Researcher: The binder covers a largely helical surface of a cAMP phosphodiesterase from Synechococcales, where hydrophobic side chains lie among polar and charged ones. It is a minibinder of 63 residues.

Target sequence: MVPVVMARDATDSKSASNDDIFLYSGIGSSYVCNARAAGIEFPKAVGIAAATYVQVLNGRHGGQVASAGNEKLSNEQLFAGAEFQVITGALQYCPKDVPTDVKSRVEEAIKRTKQKASE

Starting binder: MSEEVKLNLKLFRSAMDMFMEISGMSEEEIEEVAPYFINEKIVKKFLKEFEKKNKNSSFFLLL

This is the structural model for those sequences.
């Protein structure tokens, strides 16, 4: 899931804003970079970062993200979105630490998301 | 406290420092969310959830 900004769209005040997402995904991506430097495998680093991100979304925001239309997302949807965002940030901040096959899969997912967003 | 928990507390502290440097956010802004990232109970919880979900699979099975 690659959300687009709708900063005022919380049906209640607890939905995660784009600023919130930037902060949480940024910390998660930075964790991946540091974990990789410490020798942690990429899937484990991403899984830990995503789990933390989902806990924050559930704890502070009731599992709601403004850019996703303020719908309550399942934990499965939240994990998938968190993983994608964390990996995307890691590609930006520490590209050497992201496996090439993961990079390819992220690029493909971005293409699909852009096609759907134009619909 | 396990060594893995101790390691992850340090890694998340370092991550918050790194992101503050990347983003230019103030220490005050970062510290507001710190309890959600660097807390022994939270670190134990996400390590347990990781083991449950990823024991025998890659993270891409969740996508």
């Amino acid at each position: 899931m690659v959300p687009v900004v709708m900063a005022r769209d919380a049906t209640d005040s607890k939905s995660a804003s784009n600023d919130d997402i930037f902060l949480y995904s940024g910390i998660g991506s930075s964790y991946v970079c540091n974990a990789r430097a410490a020798g942690i495998e990429f899937p484990k680093a991403v899984g830990i970062a995503a789990a933390t991100y989902v806990q924050v979304l559930n704890g502070r925001h009731g599992g709601q993200v403004a850019s996703a239309g303020n719908e309550k997302l399942s934990n499965e949807q939240l994990f998938a979105g968190a993983e994608f965002q964390v990996i995307t940030g890691a590609l930006q901040y520490c590209p050497k630490d992201v496996p090439t096959d993961v990079k390819s899969r992220v690029e493909e997912a971005i293409k699909r998301t852009k096609q759907k967003a134009s619909e | 406290m396990s060594e893995e928990v101790k390691l992850n507390l340090k890694l998340f502290r370092s991550a918050m420092d790194m992101f503050m440097e990347i983003s230019g956010m103030s220490e005050e802004e970062i510290e507001e969310v710190a309890p959600y990232f660097i807390n022994e109970k939270i670190v134990k919880k996400f390590l347990k959830e990781f083991e449950k979900k990823n024991k025998n699979s890659s993270f891409f099975l969740l996508l």

How do they meet?

Modeller: The binder's first helix lies along target F22, I27 and Y31, its second covers target V56 and R60, and its third crosses target K44, I48 and A51. A hydrophobic tail reaches target I87 and V102. All structures and changes in binding discussed here are computed, and none is measured.

Researcher: Each candidate is compared with the reference, the best design so far, which is initially the starting binder. What does K53→W do, in the loop after helix 3?

Modeller: Predicted affinity is essentially unchanged. The lysine has no lasting partner, whereas tryptophan lies against target G47, F79 and E83. Binder S57 gains a hydrogen bond to target E83, and binder F46 trades target I48 for Q55. The added contact brings no clear benefit, and the substitution is not kept.

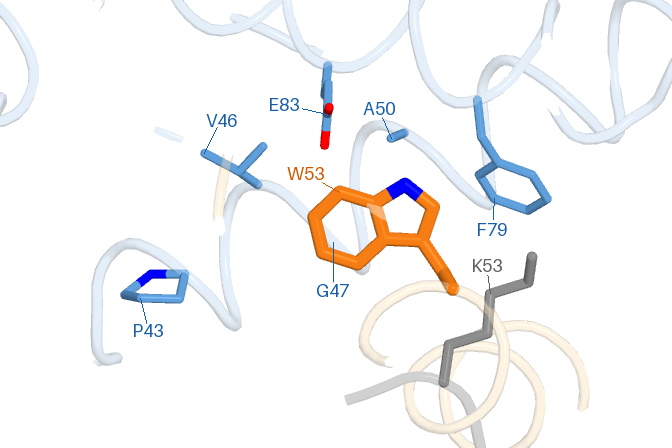
K53→W near target G47, F79 and E83, with the old side chain gray, the new one orange and target residues blue. The close-ups each come from a single predicted structure, whose polar contacts are dashed; some don't hold up in repeat predictions, and the text doesn't count them.

Researcher: What about M18→V in helix 1 with F60→Y in the tail?

Modeller: The pair is predicted to be tolerated, without displacing the reference. The shorter valine loses methionine's contacts with target S30 and C33. Tyrosine meets target P43 and V102, where phenylalanine meets I87 and R105. New contacts elsewhere, including binder E32 against target R60, may offset the losses.

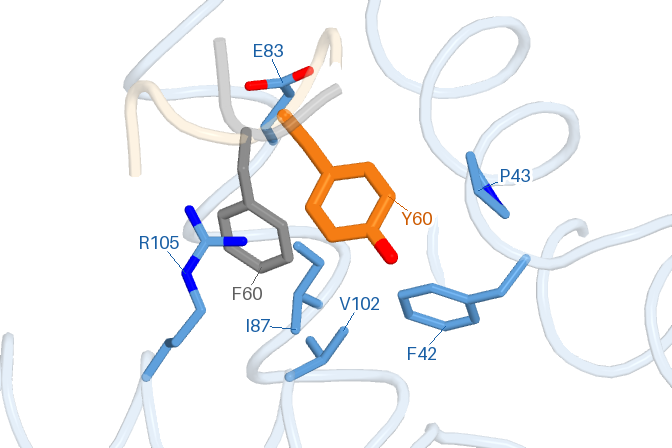
F60→Y with target P43, I87, V102 and R105.

Researcher: And S23→I in helix 1, Y36→V in helix 2 and F60→A together?

Modeller: That candidate is strongly disfavored by the calculation. In the reference, binder S23 touches target F22, binder Y36 covers target V56 and R60, and binder F60 meets target I87 and R105. The candidate cannot be placed reliably, so its contacts are unknown. Removing both aromatic rings may cost too much packing, but no single substitution can be blamed.

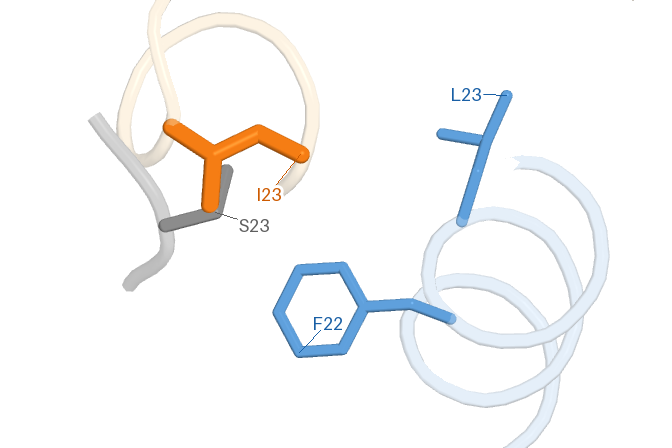
S23→I beside target F22 and L23.

Researcher: How does F12→Y in helix 1 fare?

Modeller: The predicted effect is neutral, so phenylalanine stays. Its ring sits among target Y31, I48 and T52. Tyrosine keeps Y31 and T52, exchanges I48 for I27 and hydrogen-bonds to T52. That bond may just repay the cost of burying a hydroxyl.

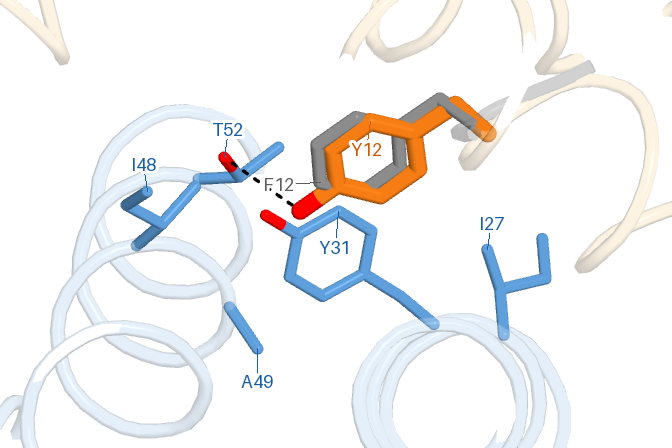
F12→Y among target I27, Y31, I48 and T52.

Researcher: What happens with F60→V alone?

Modeller: Predicted affinity holds about level, and the reference stands. Valine gives up the ring's contacts with target I87 and R105, while neighboring binder L61 meets target E83. The tail seems able to rearrange without an aromatic residue here.

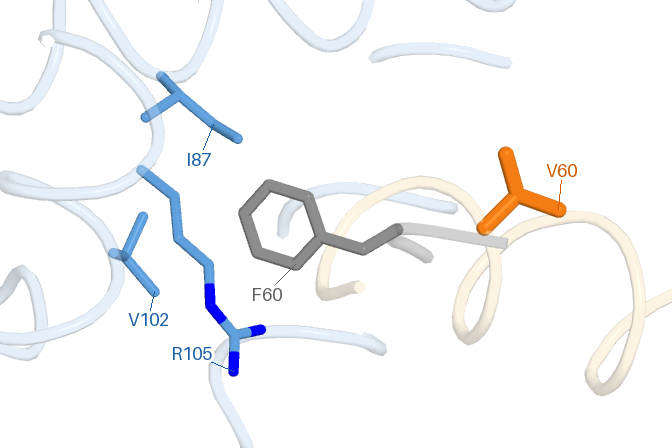
F60→V near target I87, V102 and R105.

Researcher: Suppose helix 1 takes both F12→M and A15→F.

Modeller: Predicted affinity is much lower, and no trustworthy arrangement of the complex emerges. In the reference, binder A15 fits against target S30 and Y31, where a phenyl ring may have no room. Methionine also replaces the rigid ring beside target Y31, I48 and T52 with a flexible chain. Either or both could be responsible.

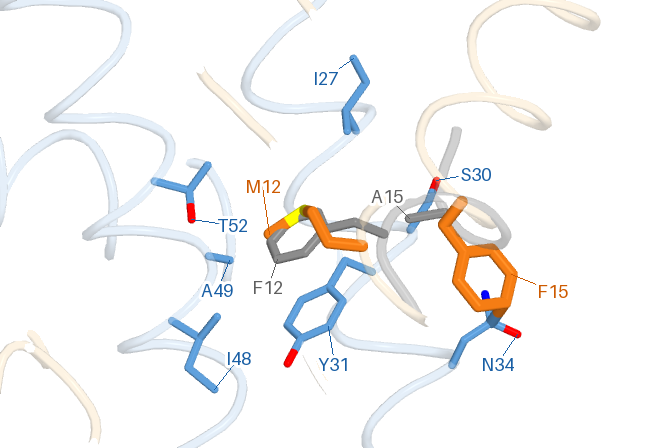
F12→M and A15→F with target S30, Y31, I48 and T52.

Researcher: What of Y36→Q with the tail substitution F59→K?

Modeller: The calculation has no real preference, and neither is kept. Glutamine retains target R60 but loses V56. Lysine leaves the phenylalanine's site on target F42, P43 and V102 and only grazes R105. Binder L61 moves against target P43 and V46, so one hydrophobic tail residue may stand in for another.

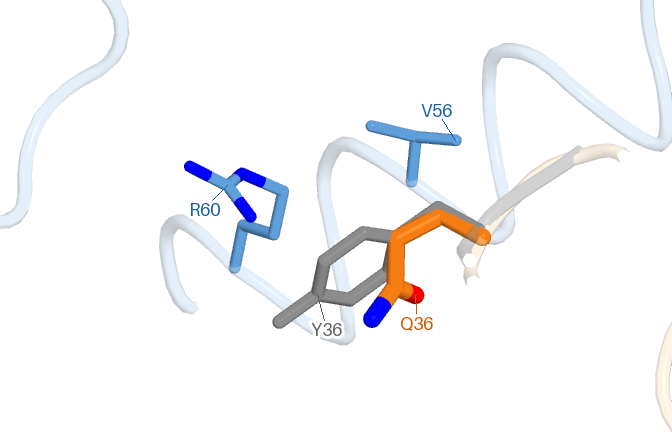
Y36→Q beside target V56 and R60.

Researcher: How about I22→R in helix 1 and F50→Y in helix 3?

Modeller: The predicted effect is positive, and this candidate becomes the reference. Arginine rests on target Y93, as isoleucine does. Tyrosine keeps the contact with target K44, adds P43 and E41, and hydrogen-bonds to E41, which a phenylalanine side chain cannot do. That is a plausible source of the gain, though the substitutions are not separated and other contacts shift: binder I42 gains target A51 and T52, while binder M18 loses target S30 and C33.

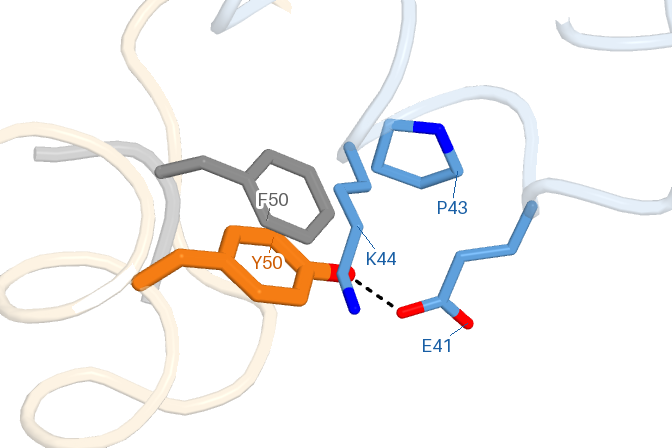
F50→Y with target E41, P43 and K44, the old binder superimposed on the new arrangement.

Researcher: From that reference, what does F12→G do?

Modeller: It is predicted to be severely damaging, leaving no dependable placement of the binder. Glycine removes the ring that fills the space between target Y31, I48 and T52, and it tends to destabilize helices. Since tyrosine is tolerated, the position appears to need a large side chain, probably an aromatic one.

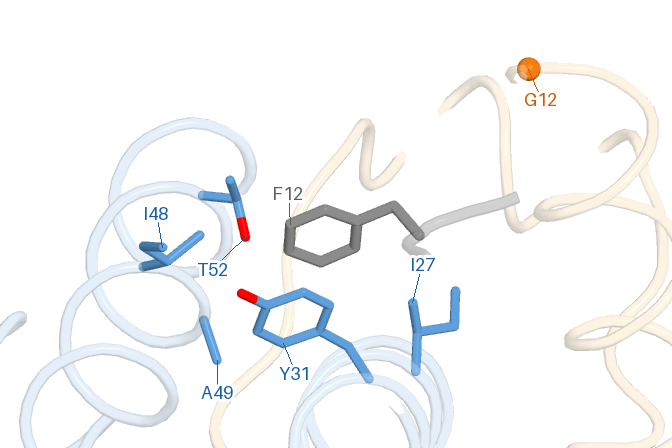
F12→G among target Y31, I48 and T52, the variant superimposed on the earlier design's arrangement.

Researcher: And M25→V, in the loop between helices 1 and 2?

Modeller: Predicted affinity is higher, so valine joins the reference. Methionine leans on target L23, whereas valine only brushes F22 and L23. Meanwhile binder I30 gains a contact with target I27, and binder F19 loses its own. A smaller loop residue may let the helices settle differently, but the contacts do not clearly explain the gain.

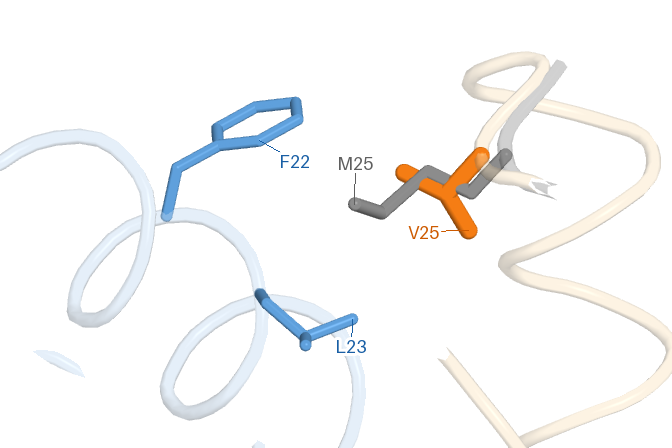
M25→V beside target F22 and L23.

Researcher: What does I42→V do in helix 3?

Modeller: It is predicted to be tolerated, with no gain to carry forward. Valine reaches the same target residues, A51, T52 and Q55, so isoleucine's extra carbon seems dispensable.

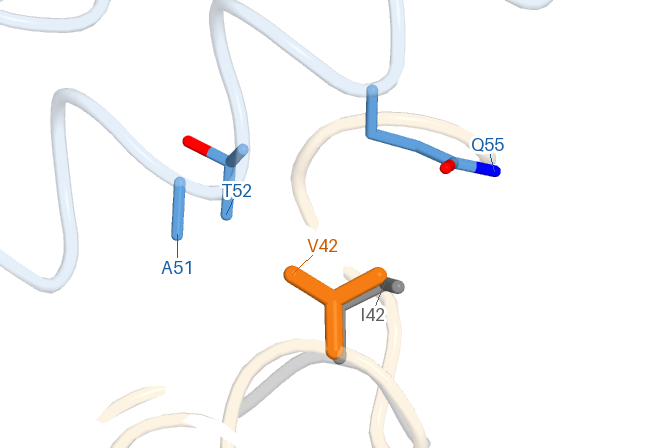
I42→V with target A51, T52 and Q55.

Researcher: And K55→I, in the loop beyond that helix?

Modeller: Predicted binding hardly moves, and lysine stays. Neither side chain holds a steady contact with the target, so the added hydrophobic surface apparently has nothing to bury itself against.

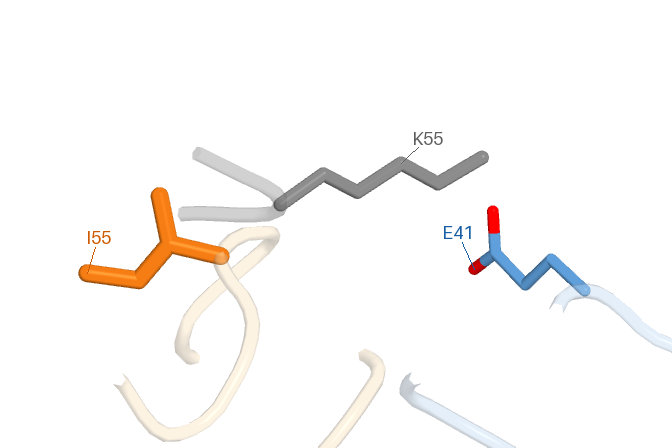
K55→I shown with target E41.

Researcher: Back in helix 1, what follows from M16→E?

Modeller: The predicted effect is strongly negative. Both side chains touch target I27, but methionine offers it a nonpolar surface, while glutamate brings a carboxylate with no salt bridge to the target. The likely cost is stripping water from that charge, even though the contact survives.

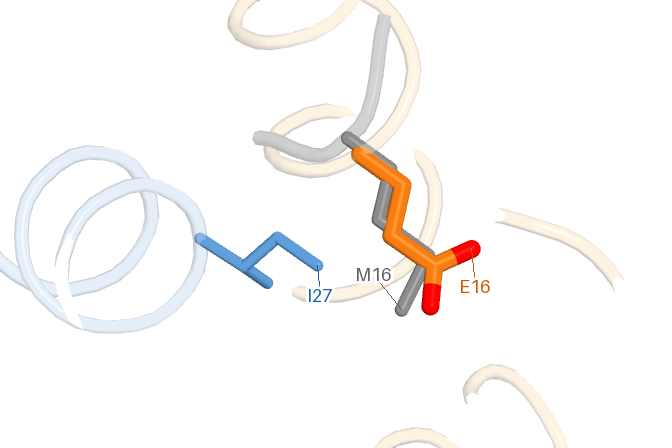
M16→E beside target I27.

Researcher: What about F19→I in helix 1, Y50→H in helix 3 and L62→I in the tail?

Modeller: The combination is disfavored by the calculation. At binder position 19, isoleucine keeps target G26 but exchanges F22 and L23 for I27 and S30. Histidine retains target P43 and K44 but loses the hydrogen bond to E41. Binder position 62 gives up a backbone hydrogen bond to target E83 and touches A109 instead. Any of these losses could contribute.

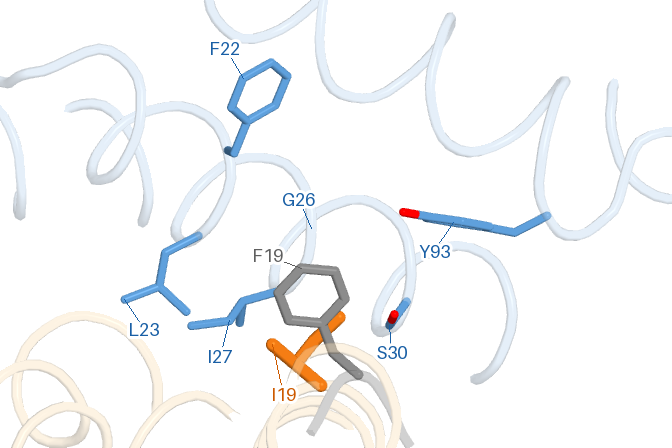
F19→I among target F22, L23, G26, I27 and S30.

Researcher: How does V33→D in helix 2 come out?

Modeller: Predicted affinity is lower. Valine lies against target L23, Y24 and R60. Aspartate loses L23 but forms a hydrogen bond to Y24 and a salt bridge with R60. These apparently fail to make up for lost hydrophobic packing and partial burial of a charge. Aspartate is also poorly suited to the middle of a helix.

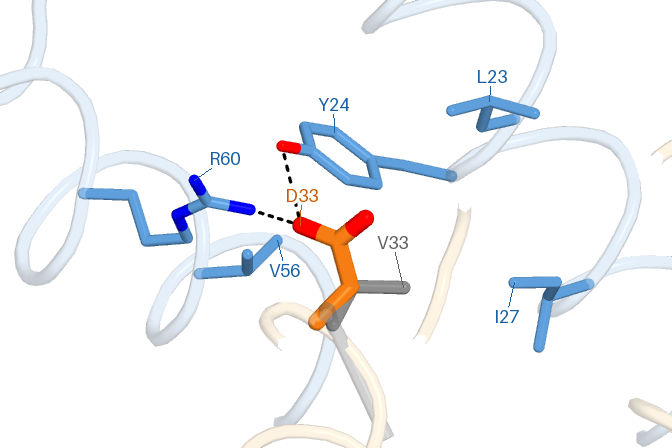
V33→D with target L23, Y24 and R60.

Researcher: Take N39→D in the loop before helix 3, V43→I within that helix and L63→Q at the tail's tip.

Modeller: Together they are predicted to be advantageous, and all enter the reference. Aspartate hydrogen-bonds to target Q55, where asparagine has no stable partner. Binder position 43 only skims target I48 before and after, and position 63 swaps a faint contact with target A109 for one with R105. The new bond may help, as may a polar tip on the tail, but their shares are unresolved.

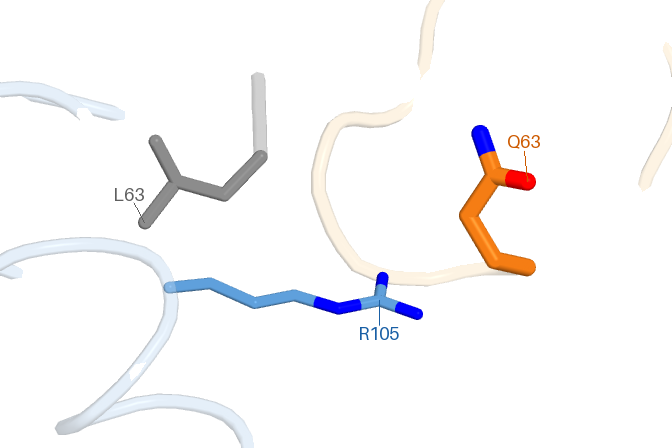
L63→Q near target R105, the old binder superimposed on the new arrangement.

Researcher: What does L47→E in helix 3 do?

Modeller: It is predicted to be damaging. Leucine rests against target K44, whereas glutamate makes only glancing contact with K44 and I48 and forms no salt bridge. Binder Y50 also loses its packing against target E41. The lysine's hydrocarbon stem may matter more here than its charge.

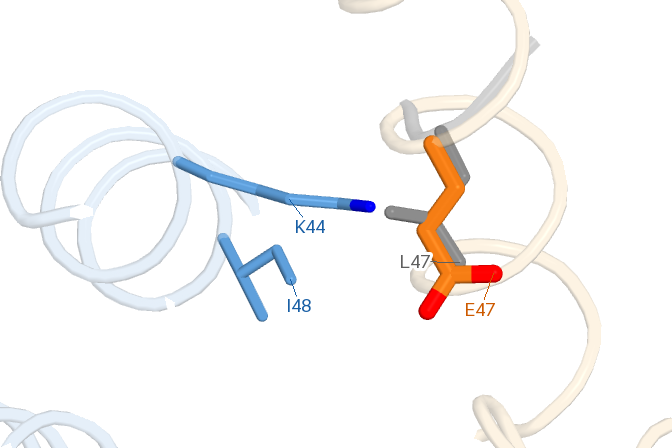
L47→E beside target K44 and I48.

Researcher: And I42→T?

Modeller: The calculation rates it about equal, so isoleucine remains. Threonine keeps target A51 and Q55, adds T52 and hydrogen-bonds to Q55. Taken with valine, this suggests the site accepts various beta-branched side chains, even a polar one.

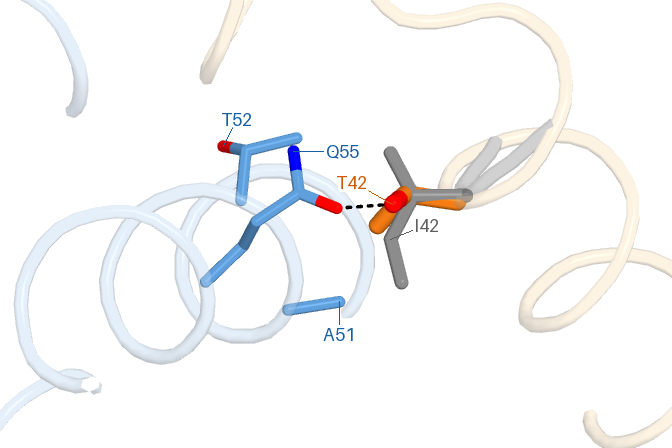
I42→T with target A51, T52 and Q55.

Researcher: Which design comes out best overall?

Modeller: The one carrying I22→R, M25→V, N39→D, V43→I, F50→Y and L63→Q. It is strongly favored over the start by the calculation, and its interface is predicted with confidence.

Final binder: MSEEVKLNLKLFRSAMDMFMERSGVSEEEIEEVAPYFIDEKIIKKFLKEYEKKNKNSSFFLLQ

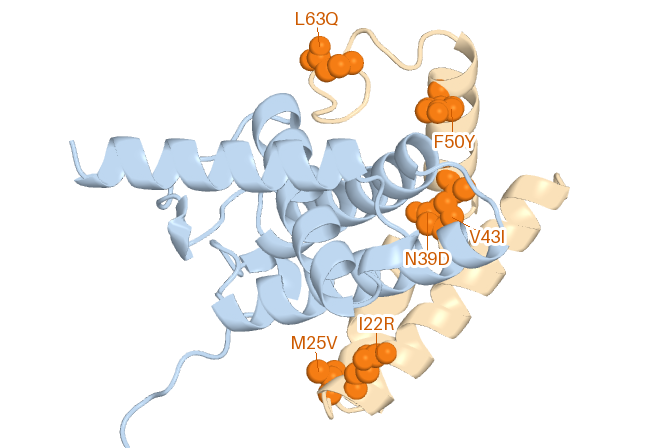
The whole final complex, with the target pale blue, the binder pale orange and side chains that differ from the start as orange spheres.

Researcher: What does this target want from a binder?

Modeller: The predictions favor a hydrophobic center: an aromatic ring at binder position 12 between target Y31, I48 and T52, a nonpolar residue at 16 against target I27, and probably a small one at 15. Binder V33 and L47 extend that nonpolar surface, as do F19, F37 and F46, whose individual contributions are untested.

Around that center, the favored designs hydrogen-bond from binder Y50 to target E41 and from binder D39 to target Q55, although each arrives with other substitutions. Valine is preferred to methionine at binder position 25, while 42 and 60 allow some variety. The predictions argue against removing the side chain at 12, possibly against crowding 15, and against acidic residues at 16, 33 or 47, even where a positive charge on the target lies nearby.